# Nanobody variants against the RimM PRC barrel domain

The target was the PRC barrel domain of ribosome maturation factor RimM from Mycobacterium marinum.

Target sequence: EPDTYYDHQLEGLRVRTTAGQDVGVVAEVLHTGAGELLAVKCDSGEVLVPFVGAIVTSVSLDDRILEIDPPDGL

Starting nanobody, numbered sequentially along the chain: QVQLQESGGGLVQAGGSLRLSCAASGYSVSTWTNGWYRQAPGKEREFVAAIFSDGEEYYADSVKGRFTISRDNAKNTVYLQMNSLKPEDTAVYYCAAQYFSRRSPMTYWGQGTQVTVSS

Co-folded model of the target and the binder:
């Protein structure tokens, strides 16, 4: 399937926003009944990012970067 | 000033139920993402459940069907209803709130409440 990733491919990716803000590093992919969540390790501990196209705008395995465009209050 | 205070923990026998509460101040639980995590002795803190601002709920596979997250916007409180408890659910349970902003994402944590499930 296009855009299918194994957990280990996503783990360790640096996460930043489309505005250029560094968020953290993907520490774990959480598999839930409602979908996948990225657990992103950051200075305040951890933030959860739903792995959906509305939020995750690009994944570059070559650059080791995952970009997000989170809605306010995510 | 964001503050989270958990309550409702205790000792319960396997098969029993508990309801954890997280009283929030400094933000509205309806506008941020709220979640529950747990940490057993000698283990890393693990995700349990989250309710996002749009109402979407996520559960770890180990608790799906047994635990339910909810919120009461009028009381500014988040709940975790835990049914069919097992000894492996024994842990300190933490309430968490997260907010993404233009400056940085932030996660706030409560102090934790102990849940002990005996066989």
């Amino acid at each position: 399937e296009p855009d299918t990733y194994y957990d280990h491919q996503l783990e360790g990716l640096r996460v930043r926003t489309t505005a250029g803000q560094d968020v953290g590093v993907v520490a774990e992919v959480l598999h839930t009944g409602a979908g996948e969540l990225l657990a992103v390790k950051c200075d305040s501990g951890e933030v959860l990012v739903p792995f959906v196209g509305a939020i995750v705008t690009s994944v570059s395995l070559d650059d080791r970067i995952l970009e997000i465009d989170p809605p306010d209050g995510l | 000033q964001v503050q989270l205070q958990e309550s409702g923990g205790g000792l319960v026998q396997a098969g029993g139920s508990l309801r954890l509460s997280c009283a929030a101040s400094g933000y509205s639980v309806s506008t941020w993402t709220n979640g529950w995590y747990r940490q057993a002795p000698g283990k890393e803190r693990e995700f349990v459940a989250a309710i996002f601002s749009d109402g979407e709920e996520y559960y770890a596979d180990s608790v799906k069907g047994r635990f339910t997250i909810s919120r009461d916007n009028a009381k500014n409180t988040v709940y975790l209803q835990m049914n069919s408890l097992k000894p492996e659910d024994t842990a300190v349970y933490y309430c968490a709130a997260q907010y993404f902003s233009r400056r940085s994402p932030m996660t706030y944590w409560g102090q934790g409440t102990q849940v002990t499930v005996s066989s």

All structures and binding outcomes described here were computational predictions, and none was measured experimentally.

## Alanine 50 to methionine and glutamine 98 to asparagine

The first design changed alanine 50 to methionine in CDR2 and glutamine 98 to asparagine in CDR3. Ala50 had grazed target Leu48, while Gln98 had packed against target Val47, Leu48 and Leu74 and hydrogen-bonded to the Leu48 backbone.

The pair was expected to reduce affinity greatly, so the starting nanobody remained the baseline. No reliable binding geometry emerged; crowding by methionine or the shorter reach of asparagine may have been responsible.

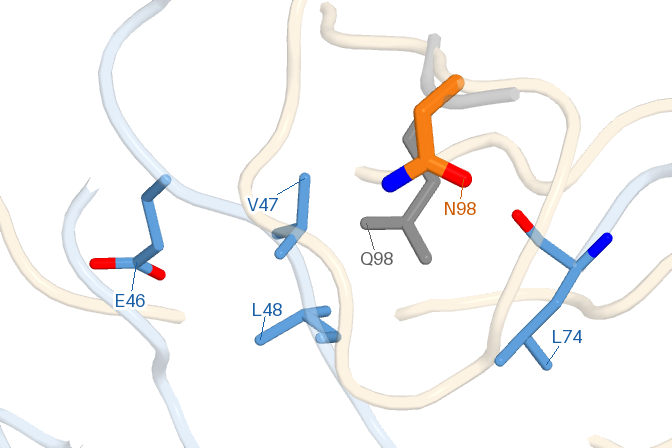
Glutamine 98 to asparagine, overlaid on the earlier pose, with the old side chain gray, the new one orange and target Glu46, Val47, Leu48 and Leu74 blue. Throughout, dashed lines are the polar contacts of just the one model drawn; a bond that most other predictions lack is treated as absent in the text.

## Proline 105 to valine and threonine 107 to serine

Two CDR3 edits followed, proline 105 to valine and threonine 107 to serine. Pro105 had rested on target Val23 and Val47, and Thr107 had hydrogen-bonded to target Ser44 and Glu46.

This design was expected to enhance affinity greatly and became the baseline. Val105 kept both contacts, Ser107 added a bond to the target's Ser44 backbone, and binder Arg102 gained a backbone hydrogen bond to target Thr17 and a salt bridge with Asp69. The loop may have settled more favorably, although neither edit was isolated.

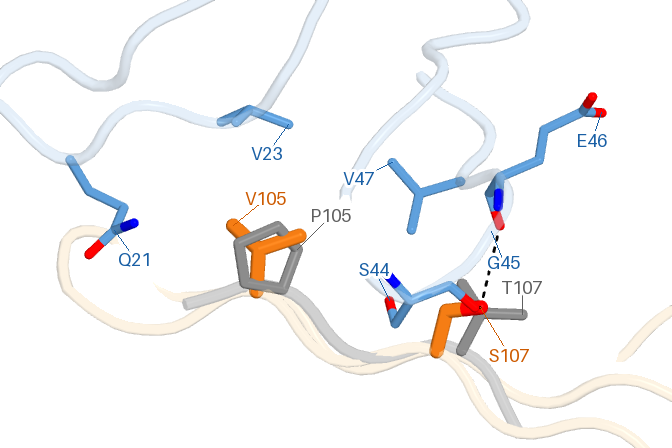
Proline 105 to valine and threonine 107 to serine, beside target Val23, Ser44, Glu46 and Val47.

## Serine 101 to methionine

Serine 101 to methionine enlarged a CDR3 residue that had only brushed target Thr17, Pro70 and Asp72. The edit was expected to reduce affinity and was dropped. Methionine found little contact, while binder Arg102 lost both its bonds to the target, suggesting that the bulk disturbed the loop.

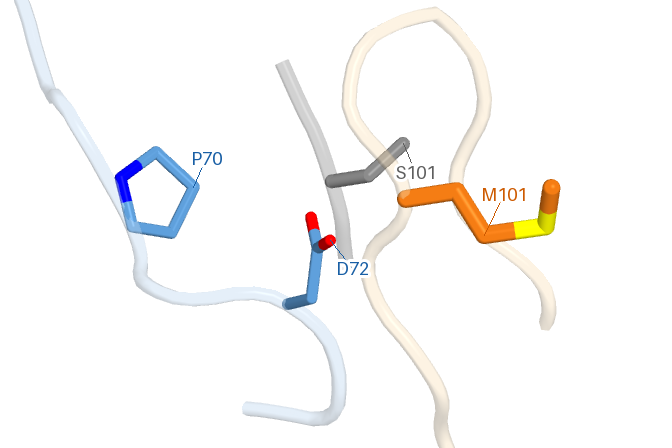
Serine 101 to methionine, near target Pro70 and Asp72.

## Tyrosine 58 to tryptophan and arginine 103 to asparagine

Tyrosine 58 to tryptophan in CDR2 accompanied arginine 103 to asparagine in CDR3. Tyr58 had lain against target Thr32, Ala34, Leu37 and Pro50, and Arg103 against target Ala19.

Together they were expected to reduce affinity, and the baseline stood. Tryptophan additionally reached target Gly35 and Glu36, but Asn103 lost the Ala19 contact and framework Tyr37 lost its hydrogen bond to target Glu46. Those losses may have outweighed the broader packing.

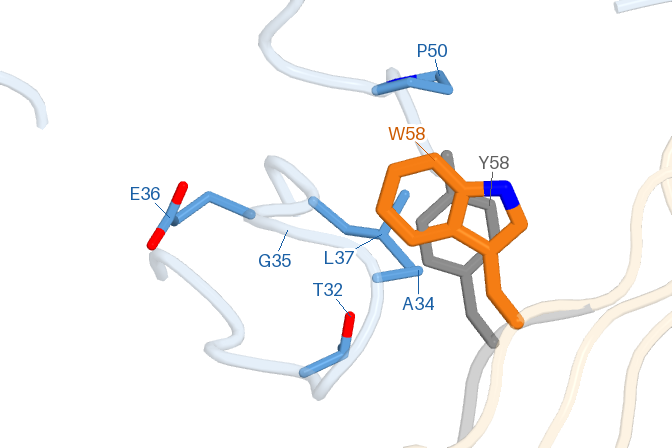
Tyrosine 58 to tryptophan, against target Thr32, Ala34, Gly35, Glu36 and Leu37.

## Threonine 31 to alanine and tyrosine 58 to phenylalanine

This design combined threonine 31 to alanine in CDR1 with tyrosine 58 to phenylalanine. Thr31 had scarcely reached target Gly73, whereas Tyr58 had covered the target patch around Ala34 and Leu37.

The combination was expected to enhance affinity and was carried forward. Ala31 remained marginal, and Phe58 retained target Thr32, Ala34 and Leu37 but not Pro50. This largely nonpolar patch may suit a ring without a hydroxyl, though Ala31 could also have contributed.

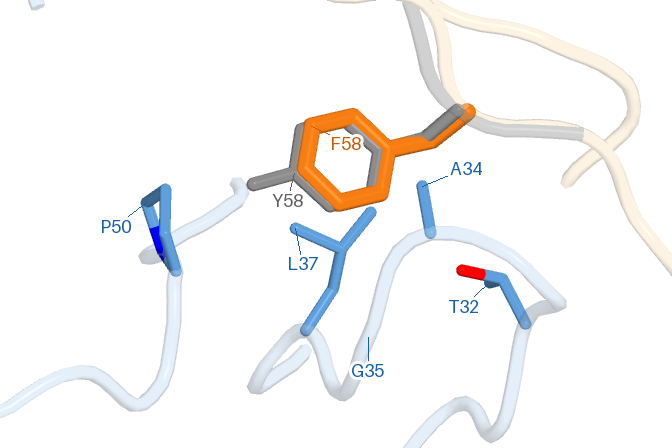
Tyrosine 58 to phenylalanine, beside target Thr32, Ala34, Leu37 and Pro50.

## Arginine 102 to threonine

Arginine 102 to threonine replaced the CDR3 residue that had paired with target Asp69 and bonded through its backbone to target Thr17. A reduction in affinity was expected, so arginine stayed. Threonine preserved the backbone bond but lost the salt bridge, probably being too short to engage the carboxylate.

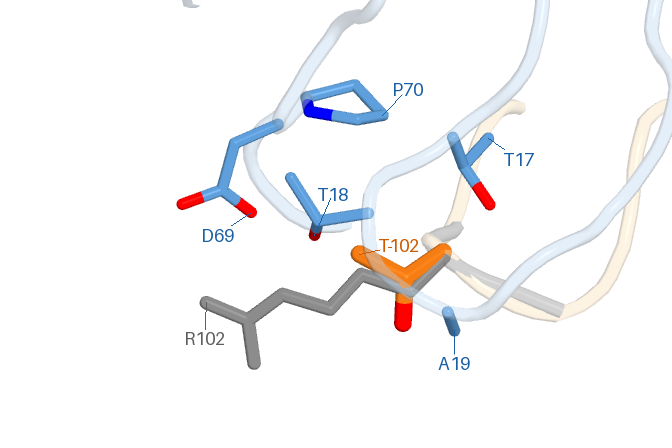
Arginine 102 to threonine, near target Thr17 and Asp69.

## Glutamine 98 to serine

Glutamine 98 to serine shortened the side chain that had bonded to the target's Leu48 backbone amid Val47 and Leu74. Alone, this edit was expected to reduce affinity greatly, and it was discarded. Serine made only glancing contacts, and binder Tyr37 and Arg102 also lost hydrogen bonds. Glutamine's length apparently let its amide satisfy the backbone of a target strand.

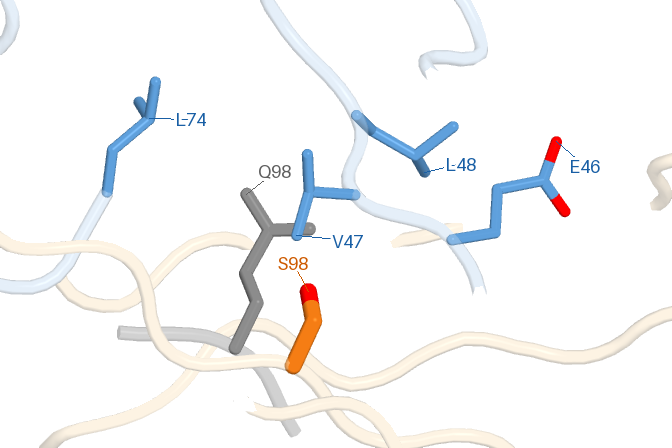
Glutamine 98 to serine, facing target Val47, Leu48 and Leu74.

## Arginine 103 to glycine and serine 107 to asparagine

Within CDR3, arginine 103 to glycine was paired with serine 107 to asparagine. In the current baseline, Arg103 had only skimmed target Ala19 and Gln21, while Ser107 had hydrogen-bonded to target Ser44.

A large reduction in affinity was expected, and neither edit was kept. Asn107 exchanged the Ser44 bonds for contacts with target Val47 and the Glu46 backbone. Asparagine may have fitted poorly, or glycine may have made the loop too flexible.

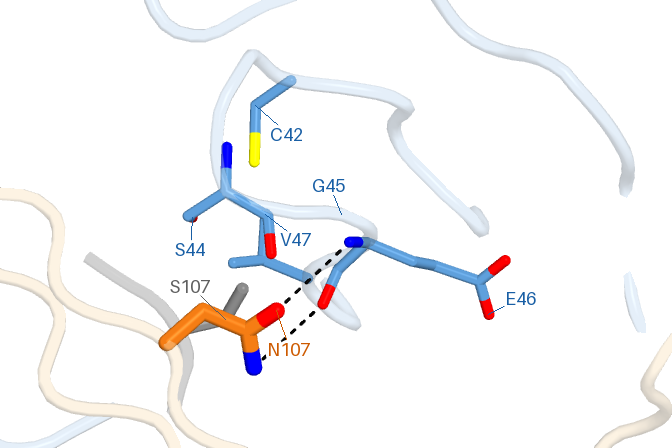
Serine 107 to asparagine, beside target Ser44, Glu46 and Val47.

## Glutamate 57 to leucine

Glutamate 57 to leucine removed a CDR2 charge at the fringe of target Ala34. Affinity was expected to stay about the same, and the baseline was retained. Leucine was equally peripheral, which probably explained the indifference.

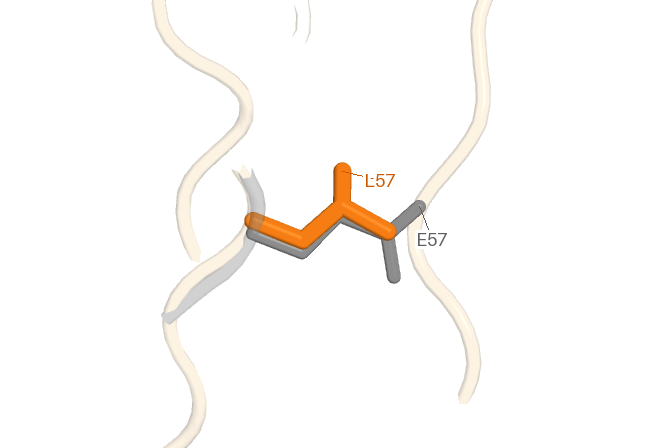
Glutamate 57 to leucine, with no target residue close enough to show.

## Glutamine 98 to lysine and serine 107 to arginine

Glutamine 98 to lysine and serine 107 to arginine placed positive charges where neutral CDR3 residues had bonded to target Leu48 and Ser44, respectively. The design was expected to reduce affinity sharply and was set aside. Its position on the target could not be modelled reliably. Long, charged side chains plausibly suited these close backbone contacts poorly, despite target Glu46 nearby.

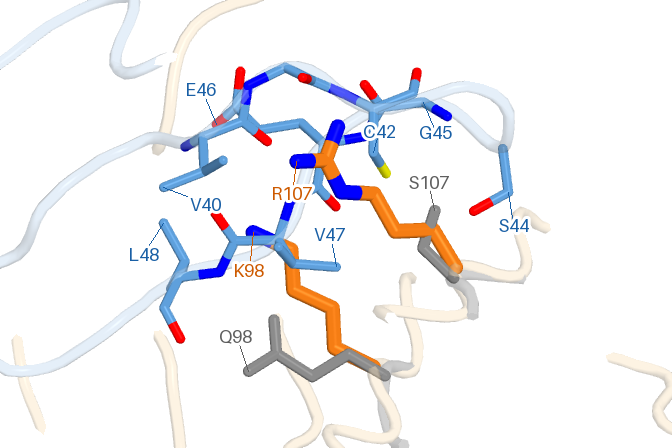
Glutamine 98 to lysine and serine 107 to arginine, overlaid on the earlier pose near target Ser44, Glu46 and Leu48.

## Phenylalanine 100 to leucine

Phenylalanine 100 to leucine altered the CDR3 residue nestled among target Val23, Val47, Val49, Ile68, Pro70 and Leu74. Its backbone had bonded to that of target Gly73.

The edit was expected to enhance affinity and entered the baseline. Leucine gave up Val47 and Val49 but added a backbone bond with target Leu74, while binder Tyr99 and Ser101 gained packing against target Asp72. A smaller hydrophobic residue may have let the two loops approach more closely.

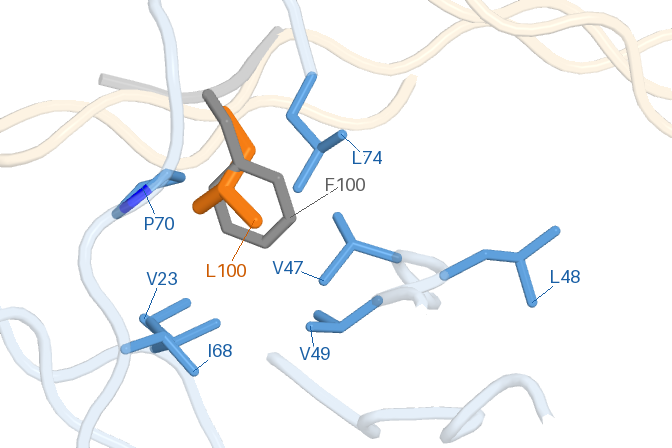
Phenylalanine 100 to leucine, among target Val23, Ile68, Pro70 and Leu74.

## Phenylalanine 52 to valine

Phenylalanine 52 to valine removed a CDR2 ring that had contacted target Leu37, Leu48, Pro50 and Leu74. Little change in affinity was expected, and phenylalanine stayed. Valine lost nearly all that packing, but binder Thr33 gained a backbone bond with target Gly73 and binder Phe58 reached target Pro50, perhaps compensating.

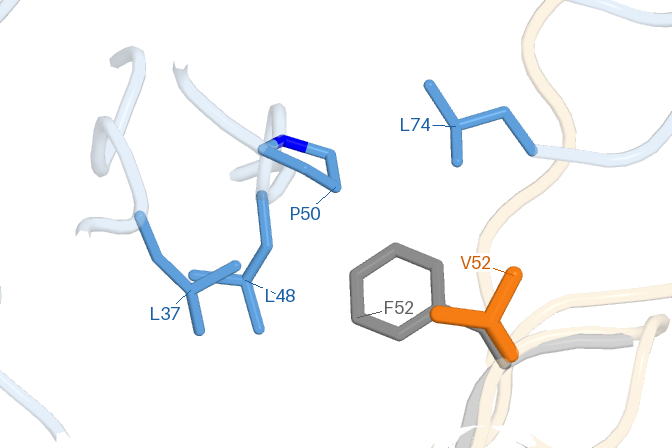
Phenylalanine 52 to valine, near target Leu37, Leu48, Pro50 and Leu74.

## Phenylalanine 58 to leucine and arginine 102 to lysine

Phenylalanine 58 to leucine came with arginine 102 to lysine. Phe58 had spanned target Thr32, Ala34, Gly35 and Leu37, and Arg102 had engaged target Thr17, Ala19 and Asp69.

These edits were expected to reduce affinity and were not adopted. Lysine kept the salt bridge and backbone bond but lost Ala19, while Leu58 retained only Leu37. Diminished packing was the likely cost.

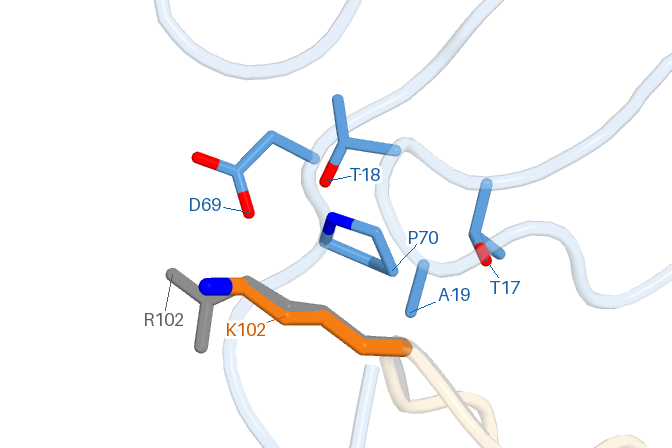
Arginine 102 to lysine, near target Thr17, Ala19 and Asp69.

## Phenylalanine 58 to leucine

Phenylalanine 58 to leucine was then made alone, removing the ring from the target's Thr32 to Leu37 stretch. It too was expected to reduce affinity, leaving the baseline unchanged. Leucine again reached only target Leu37, and binder Phe52 lost target Leu37 and Leu48. The flat ring probably both covered the target loop and supported neighboring contacts.

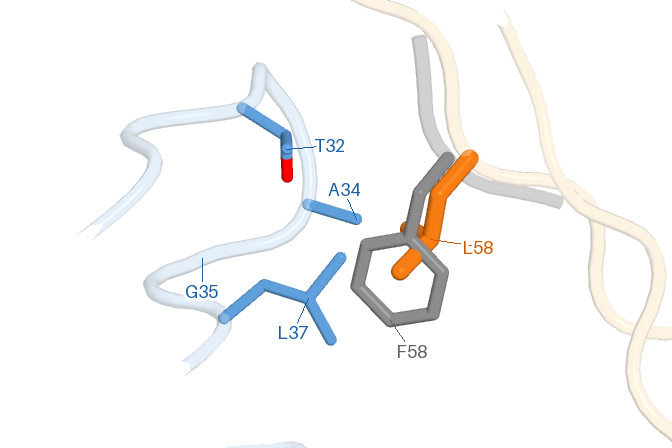
Phenylalanine 58 to leucine, beside target Thr32, Ala34, Gly35 and Leu37.

## Valine 105 to isoleucine and methionine 106 to isoleucine

Valine 105 to isoleucine and methionine 106 to isoleucine altered adjacent CDR3 residues. Val105 had touched target Gln21, Val23 and Cys42, while Met106 had grazed target Ser44 and Val47.

The design was expected to leave affinity essentially unchanged and was not retained. Ile105 kept Gln21 and Val23, and Ile106 remained marginal, consistent with tolerance of similar hydrophobic side chains.

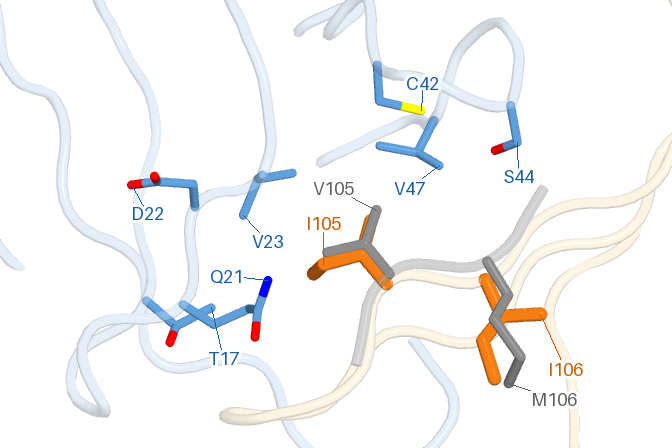
Valine 105 to isoleucine and methionine 106 to isoleucine, near target Gln21, Val23, Cys42 and Val47.

## Phenylalanine 52 to tyrosine and serine 53 to methionine

In CDR2, phenylalanine 52 to tyrosine accompanied serine 53 to methionine. Phe52 had occupied the hydrophobic surface around target Pro50, and Ser53 had hardly reached target Gly73.

Expected affinity was similar, so the baseline held. Tyr52 hydrogen-bonded to the target's Leu48 backbone, and Met53 lay against target Asp72 and Gly73. The contacts did not explain why these additions brought no gain.

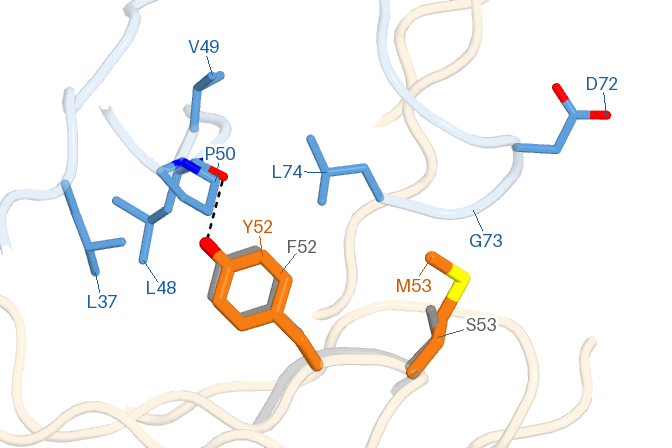
Phenylalanine 52 to tyrosine and serine 53 to methionine, near target Leu48, Pro50, Asp72 and Gly73.

## Tyrosine 99 to phenylalanine and arginine 102 to glutamine

Tyrosine 99 to phenylalanine was combined with arginine 102 to glutamine in CDR3. Tyr99 had rested on target Asp72 and Gly73, and Arg102 had formed the salt bridge with target Asp69.

No appreciable change in affinity was expected, and neither edit was carried forward. Phe99 kept only Gly73, while Gln102 hydrogen-bonded to target Thr17, Thr18, Ala19 and Asp69. This neutral network may have substituted for the salt bridge.

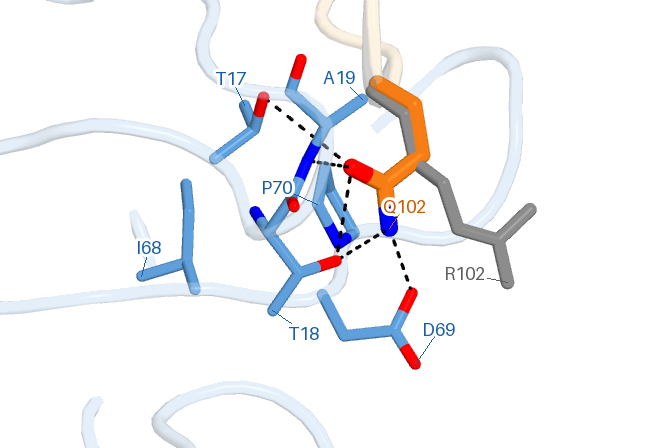
Arginine 102 to glutamine, among target Thr17, Thr18, Ala19 and Asp69.

## The best design and what the target favored

The best design carried threonine 31 to alanine, tyrosine 58 to phenylalanine, phenylalanine 100 to leucine, proline 105 to valine and threonine 107 to serine. Together these were expected to enhance affinity greatly over the start, with a confidently modelled interface.

Final sequence: QVQLQESGGGLVQAGGSLRLSCAASGYSVSAWTNGWYRQAPGKEREFVAAIFSDGEEFYADSVKGRFTISRDNAKNTVYLQMNSLKPEDTAVYYCAAQYLSRRSVMSYWGQGTQVTVSS

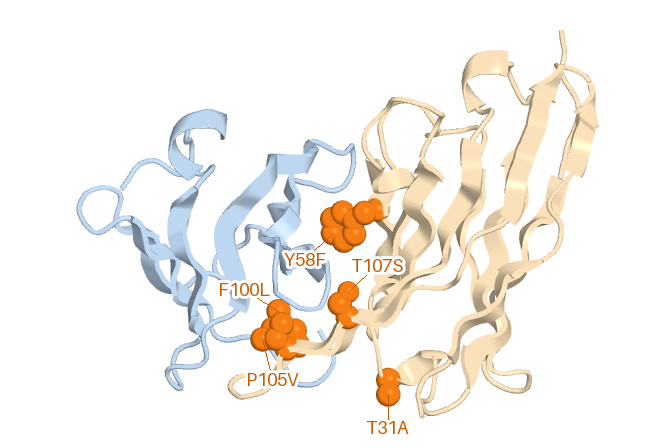
The final complex, with the target pale blue, the binder pale orange and side chains differing from the start as orange spheres.

The predictions favored a CDR3 that combined hydrophobic packing with hydrogen bonds to the target backbone. This meant glutamine at binder position 98 to reach target Leu48, leucine rather than phenylalanine at 100, and a long polar residue at 102 to engage target Asp69. Valine at 105 and a small serine at 107 were favored as a pair.

Outside CDR3, the best designs placed phenylalanine at 58 over target Ala34 and Leu37. The unedited framework also contributed, with Tyr37 and Trp109 meeting target Glu46, and Phe47 covering target Leu30, Leu37 and Leu48. Binder positions 52, 53, 57, 99 and 106 tolerated the replacements tried.

The predictions argued against shortening binder residues 98 or 102 to a small hydroxyl side chain, removing the ring at 58, or placing methionine at 101. Tryptophan at 58, asparagine or lysine at 98, and asparagine or arginine at 107 also fared poorly, although each appeared only alongside another edit.